The binder covered a surface of the molecular chaperone Tir from Deinococcus (possibly one domain of the protein) where strands and loops brought acidic and hydrophobic side chains close together. It was a 63-residue minibinder with three helices. All structures and shifts in binding described here were computed from modelled interfaces, and none was measured.

Target sequence: MDDLLPYSPETHVLWNSYATAAMSFLIEEGLEPWLDEEADVLFRHEDELYVLATHTADAQAFQLVHLPLFFIPGNLSRLLVHEAVAYAQQQVRVGRLIVLETHVNIEVTHLLPNQDAWRSVLWKSLDALVALRRAFQSRLEMAAN

Starting binder: DVENAIRLLRKMARDGVIDHLENVIAGLRFLLDKGVSEEARRKAEKLIREAEKLLEKRRREAQ

Predicted structure:
Amino acid sequence: MDDLLPYSPETHVLWNSYATAAMSFLIEEGLEPWLDEEADVLFRHEDELYVLATHTADAQAFQLVHLPLFFIPGNLSRLLVHEAVAYAQQQVRVGRLIVLETHVNIEVTHLLPNQDAWRSVLWKSLDALVALRRAFQSRLEMAAN
Amino acid sequence: DVENAIRLLRKMARDGVIDHLENVIAGLRFLLDKGVSEEARRKAEKLIREAEKLLEKRRREAQ
């Protein structure tokens, strides 16, 4: 089994027409994407990593995920976390902050009307995730002081 | 949730950026402290070792 290095010749990478189209589109948009071993497309935007869930091979089940996880340490109040989520969701109406047992996920999901619509929602979905993360972290940091 | 968190942390580690590797290691150790299945423990511990090795390499390259 290879280390954490990017793809090797012995690694079978699953790809599909959605993943291929996503790679092409994101390259045209200047985001420098790459395809991982699960056939998801990853890219960096404003120093953060994102995953477009192309492994589903279903362009109508759009899912974009902010990859870094926000872990909830034992000394951080879960009430405070939920309050920061509510604050962020009040400001950003697209996307979700999902509080789990150990961490918070930041993602956006759309059910789209056709195989091409994902291109039209990509940037606004990405902007929503950026705004959600910033609002959440800002509120949480203010409360910690 | 644990297996999905490990899956996402692995994706993040493959980027190879020092800050990301540090975050991955810390996140994996946090998951291990919460208690996980033996299979998840093995996956997380293997990923920690791999991430620490890559982190040391990247830190030397940055000097």

With glutamine in place of Met12 and methionine in place of Leu54, the binder was predicted to bind about as well as the starting design, which was retained. On helix 1, Met12 had rested against the target's Leu67 and Pro68, whereas glutamine reached Leu49 and Pro68. On helix 3, Met54 gave up a faint contact with the target's Leu4.

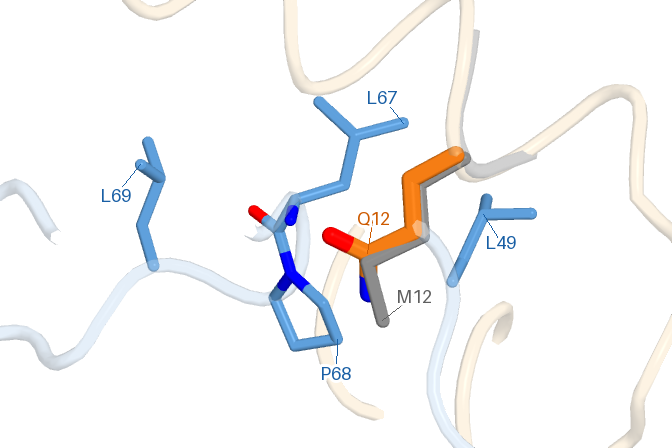
Glutamine in place of Met12 near the target's Leu49, Leu67 and Pro68, with the old side chain gray, the new one orange and target residues blue. The close-ups each come from a single predicted structure, whose polar contacts are dashed; a bond that most other predictions lack is treated as absent in the text.

Predicted binding improved with glutamate in place of Asp33 and aspartate in place of Glu50, and this mutant became the best design so far. Position 33 made no lasting target contact in either form. Position 50, on helix 3, still lay against the target's Leu4 and near the like charge of Asp3, so the contacts left the gain unexplained.

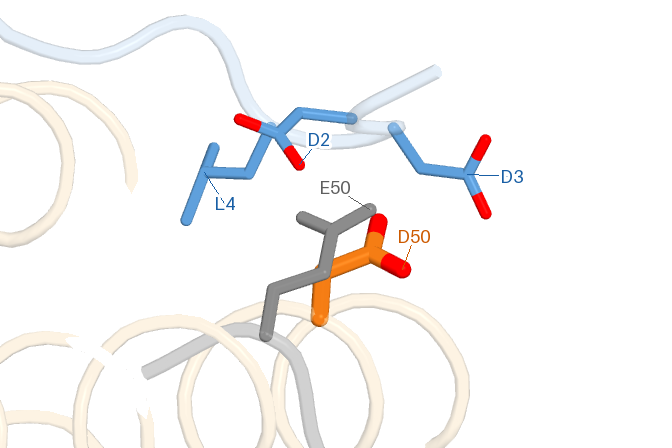
Aspartate in place of Glu50, beside the target's Asp2, Asp3 and Leu4.

Under glutamine in place of Met12, serine in place of Asp15 and arginine in place of Lys46, computed affinity rose, and all three changes were kept. Gln12 now met the target's Leu49 as well as Leu67 and Pro68. Ser15 traded a salt bridge with the target's Arg44 for contact with Trp34, staying against Leu49, while Arg46 had no steady partner. A small neutral residue may have suited those hydrophobic neighbours better than aspartate, though no change was tested alone.

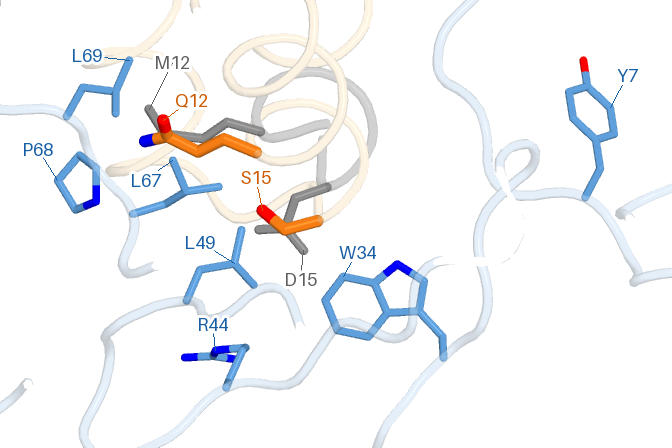
Glutamine in place of Met12 and serine in place of Asp15, with the target's Trp34, Arg44, Leu49, Leu67 and Pro68.

The mutant with methionine in place of Leu8 and tyrosine in place of Lys11 was predicted to be far worse than the best design so far. Met8 sat more firmly against the target's Val65, Leu67 and Leu69. However, Lys11 had formed salt bridges with the target's Asp36, Glu38 and Asp40, and tyrosine offered hydrogen bonds to the aspartates instead. Removing the positive charge from this acidic cluster probably outweighed the added packing.

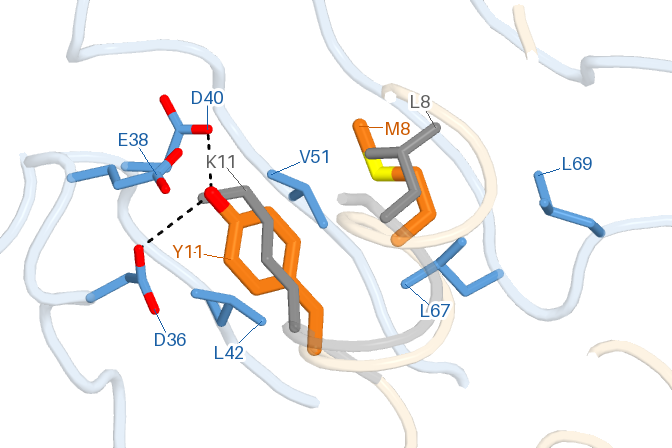
Tyrosine in place of Lys11 and methionine in place of Leu8, near the target's Asp36, Glu38, Asp40, Leu67 and Leu69.

Modelled binding after aspartate in place of Arg14 was essentially unchanged, and the arginine stayed. This helix 1 residue had paired with the target's Glu37, touched Leu4 and hydrogen-bonded to the Asp3 backbone. Aspartate instead put a negative charge near the target's Asp36 and Glu37. The binder's Leu8 gained contact with the target's Leu67, but why the reversal cost so little was unclear.

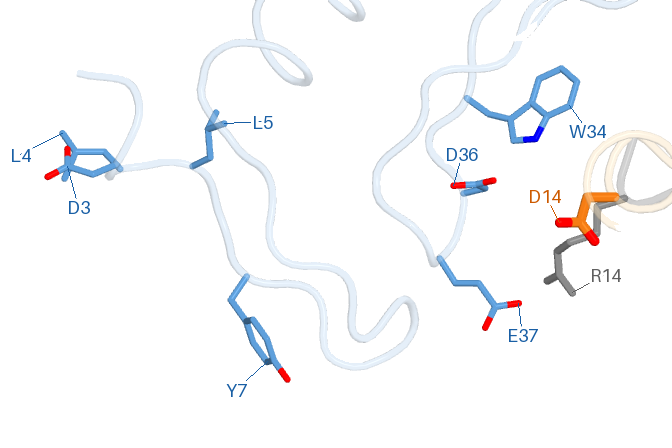
Aspartate in place of Arg14, with the target's Asp3, Leu4, Asp36 and Glu37.

Under glutamate in place of Asp1, leucine in place of Arg46 and arginine in place of Ala51, predicted affinity fell, and the changes were dropped. The binder's first residue left the target's Leu100 and only grazed His103. Leu46 had no steady partner, and Arg51 just brushed the target's Leu5. The whole pose shifted, separating the binder's Ser15 from the target's Trp34, so the loss could not be assigned to one change.

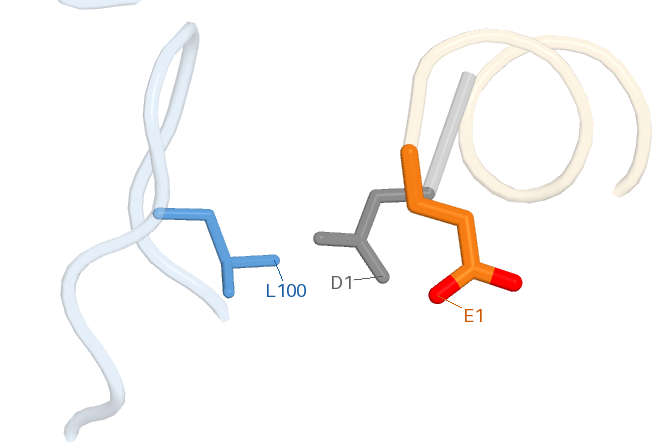
Glutamate in place of Asp1, beside the target's Leu100.

A mutant carrying arginine in place of Lys34 and phenylalanine in place of both Leu47 and Leu54 came out far worse in the model than the best design so far. Arg34 still met the target's Thr102, and both phenylalanines still met Leu4. The binder's Arg14 and Phe30, though, lost the target's Leu4 and Ile72 respectively. The larger rings on helix 3 may have crowded the space around that leucine.

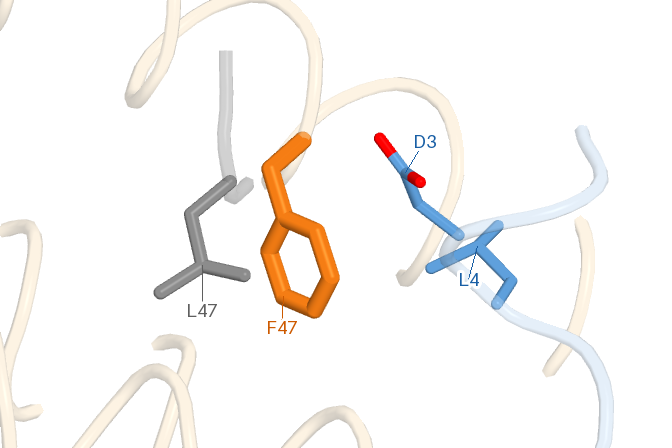
Phenylalanine in place of Leu47, beside the target's Asp3 and Leu4.

Binding with aspartate in place of Val17 and tryptophan in place of His20 was predicted to weaken, and neither was kept. Asp17, in a loop, turned a packing contact with the target's Arg44 into a salt bridge. On helix 2, tryptophan replaced histidine's light touches with firmer contact along the target's Arg44, Asp47, Glu48 and Leu49. The binder's Ser15 lost that leucine, suggesting that the new contacts came at a neighbour's expense.

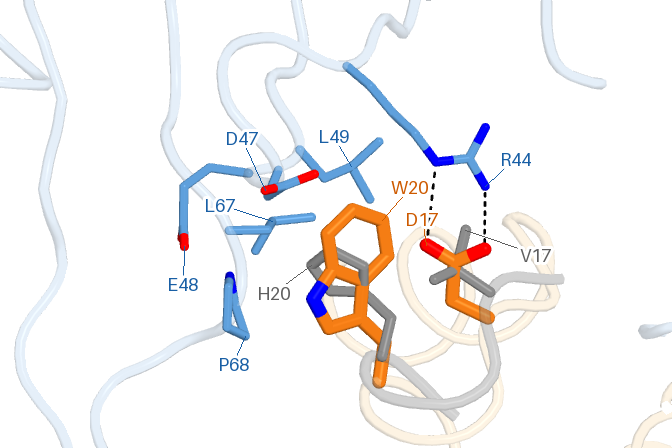
Tryptophan in place of His20 and aspartate in place of Val17, with the target's Arg44, Asp47, Glu48 and Leu49.

Under glutamate in place of Asn4, lysine in place of Arg29 and valine in place of Lys34, modelled affinity moved upward, giving a new best design so far. Positions 4 and 29 had no steady target contact before or after, and Val34 only skimmed the target's Thr102, where lysine had rested. The binder's Leu8 and Lys11 both regained the target's Leu67, so the benefit may have come indirectly, through the seating of helix 1.

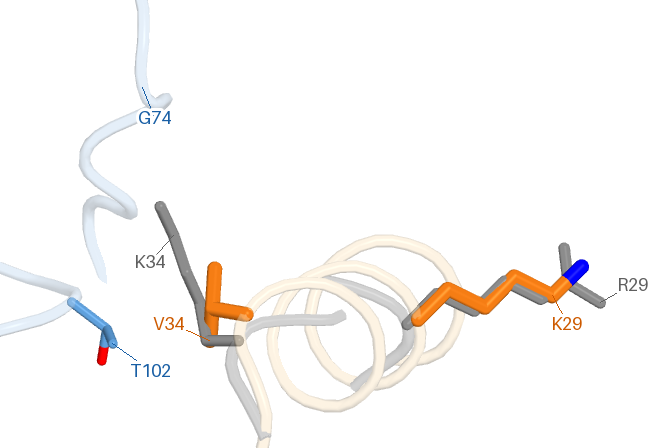
Valine in place of Lys34 and lysine in place of Arg29, with the target's Gly74 and Thr102.

With tryptophan in place of Phe30, tyrosine in place of Leu47 and glutamate in place of Asp50, the prediction was far worse than for the best design so far. Trp30 spread beyond the target's Phe71 and Pro73 to Ile72, Gly74 and Thr102. Tyr47 and Glu50 stayed against the target's Leu4 and added hydrogen bonds to the backbone of Asp2 and Leu4 respectively. These richer contacts did not explain the loss, although a ring at position 47 had again accompanied a large drop.

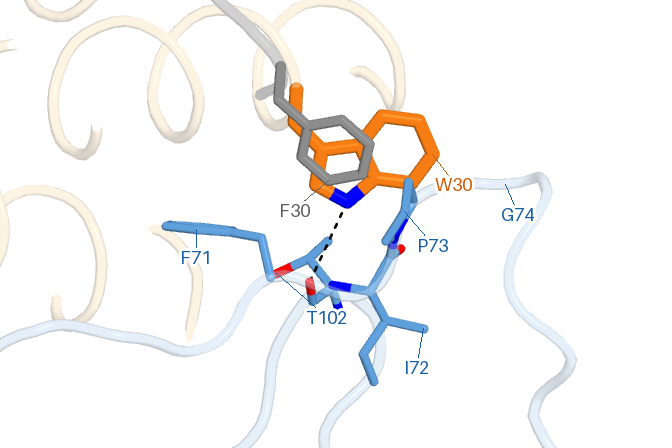
Tryptophan in place of Phe30, with the target's Phe71, Ile72, Pro73, Gly74 and Thr102.

Predicted binding after lysine in place of Ala13 was greatly reduced, and the alanine stayed. Its methyl group on helix 1 had fitted against the target's Leu4. The mutant could not be placed on the target with confidence, so its contacts were unknown. A long, charged side chain plausibly had no room in this close hydrophobic fit.

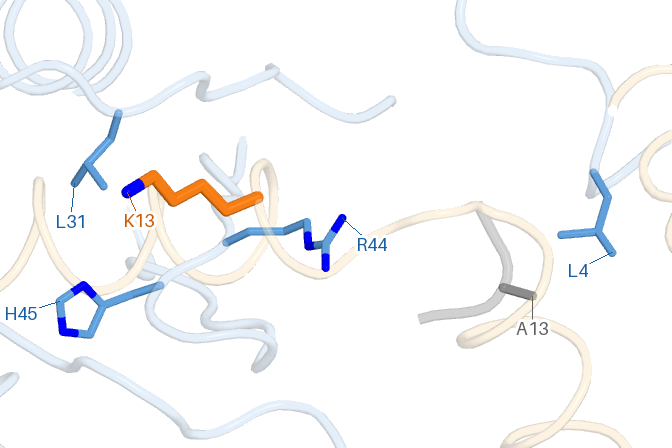
Lysine in place of Ala13, laid onto the earlier design's pose, with the target's Leu4, Leu31, Arg44 and His45.

Under alanine in place of Val24, computed affinity increased, and the change was carried forward. Neither side chain on helix 2 made steady contact with the target. Elsewhere, the binder's Arg10 gained a salt bridge to the target's Glu37. The smaller residue may have let the helices settle differently, making any effect indirect.

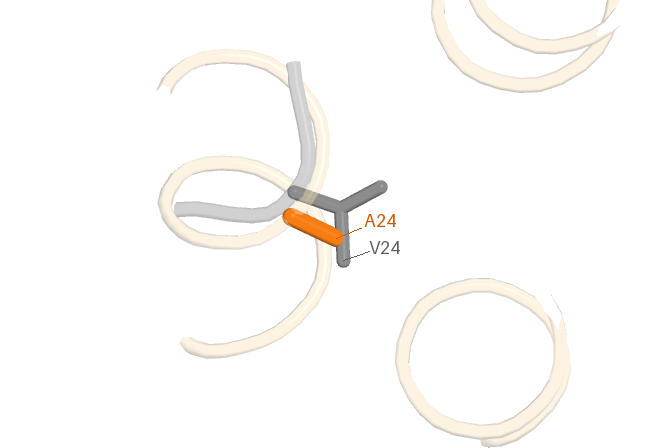
Alanine in place of Val24, with no target residue close enough to be drawn.

The mutant with serine in place of His20 was predicted to bind far worse than the best design so far. By then, histidine was hydrogen-bonding to the backbone of the target's Asp47 and lying against Glu48 and Leu49. Serine kept only Leu49, and the binder's Arg14 lost its hold on the target's Asp3, Leu4 and Leu5. Taken with the tryptophan mutant, this suggested that histidine's particular reach and hydrogen bonding mattered more than bulk.

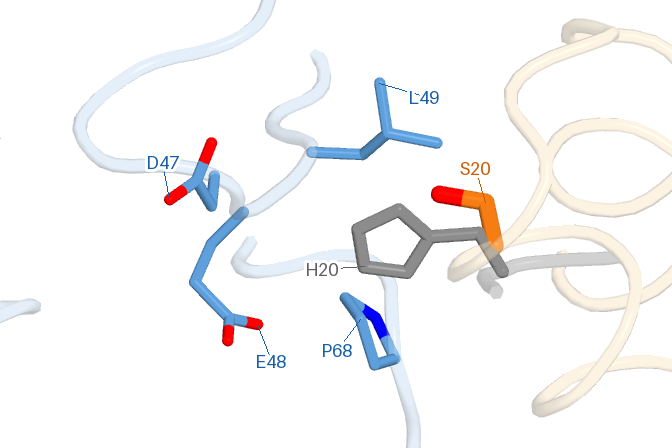
Serine in place of His20, with the target's Asp47, Glu48, Leu49 and Pro68.

Modelled binding fell sharply with aspartate in place of Gly27, valine in place of Leu31 and arginine in place of Lys53, and all were discarded. Asp27 pressed a charge against the target's Phe71, which glycine had only approached. Valine kept that ring but fell short of the target's Thr102, and Arg53 lost lysine's contact with Met1. A carboxylate against an aromatic face was a likely cost, though the changes were not separated.

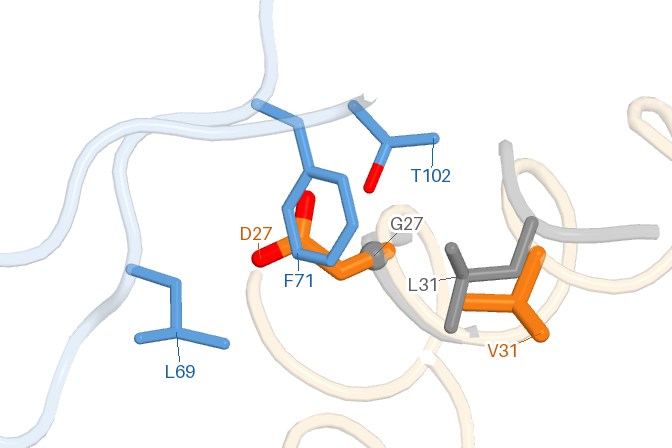
Valine in place of Leu31 and aspartate in place of Gly27, with the target's Leu69, Phe71 and Thr102.

Under valine in place of Ala5, aspartate in place of Lys11 and glutamate in place of Arg46, predicted affinity dropped steeply, leaving the best design so far unchanged. Val5 reached the target's Phe71. Asp11, however, replaced lysine's salt bridges with like charge near the target's Asp36 and Glu37, and Glu46 lost the bridge that arginine had by then formed with the target's Asp3. As with Tyr11, loss of positive charge was a likely cause.

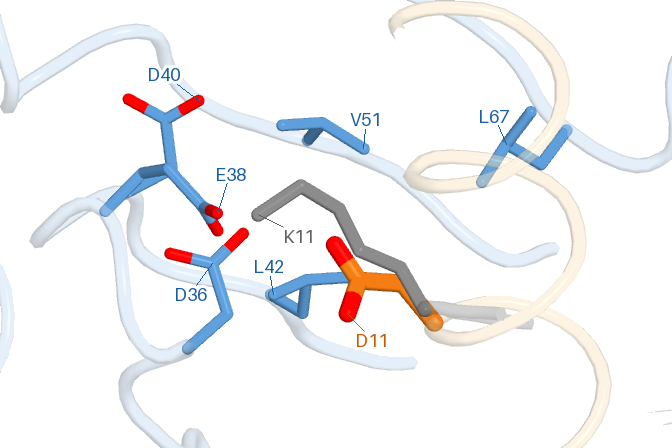
Aspartate in place of Lys11, with the target's Asp36, Glu38, Asp40, Leu42, Val51 and Leu67.

With lysine in place of both Val34 and Arg46, restoring the starting residues, the mutant was predicted to be far worse than the best design so far and was set aside. Lys34 regained the target's Thr102, but Lys46 only brushed Asp3, without arginine's salt bridge. The binder's Leu8 and Lys11 also left the target's Leu67, reversing a gain that had arrived alongside Val34. Either change could have been responsible.

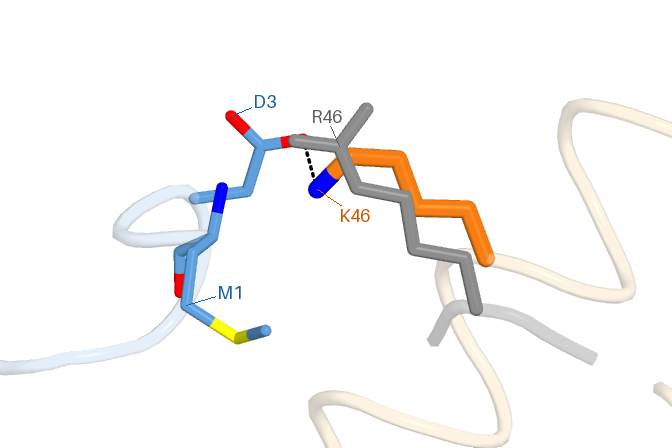
Lysine in place of Arg46, beside the target's Met1 and Asp3.

The best design overall was the mutant that introduced Ala24, which also carried Glu4, Gln12, Ser15, Lys29, Glu33, Val34, Arg46 and Asp50. It was predicted to bind far better than the starting design, with a confidently modelled interface.

Final binder: DVEEAIRLLRKQARSGVIDHLENAIAGLKFLLEVGVSEEARRKAERLIRDAEKLLEKRRREAQ

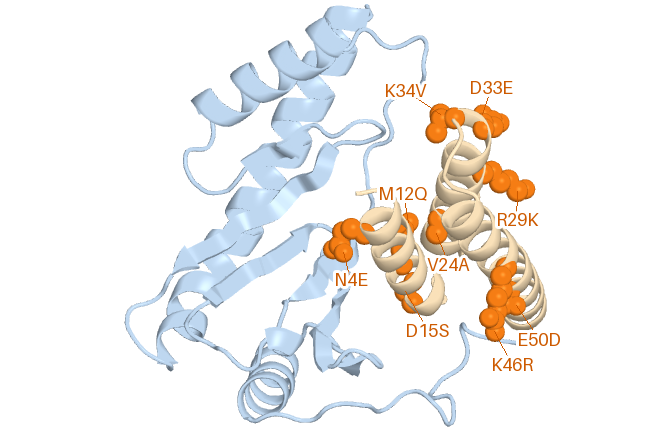
The whole final complex, with the target pale blue, the binder pale orange and side chains that differ from the start as orange spheres.

The predictions favored positive binder residues facing this target's acids, especially Lys11 at Asp36, Glu38 and Asp40, and probably Arg46 at Asp3. The binder's Arg7 and Arg10 added salt bridges, while Arg14 was replaceable when tested. Around the target's Leu4, the models favored a small Ala13 and leucines at binder positions 47 and 54. The binder's Leu8 and Gln12 covered the target's Leu67, and its Leu9, Phe30 and Leu31 covered Phe71. Beside the target's Leu49, the preferred design had a small, neutral Ser15 and a hydrogen-bonding His20, with alanine at position 24, away from the interface.

The clearest things to avoid, each tested alone, were lysine at binder position 13 and serine at 20. Evidence from combined changes also weighed against losing the positive charge at 11, aromatic rings at 47 and an acid at 27. Bigger side chains that added contacts often accompanied weaker predicted binding.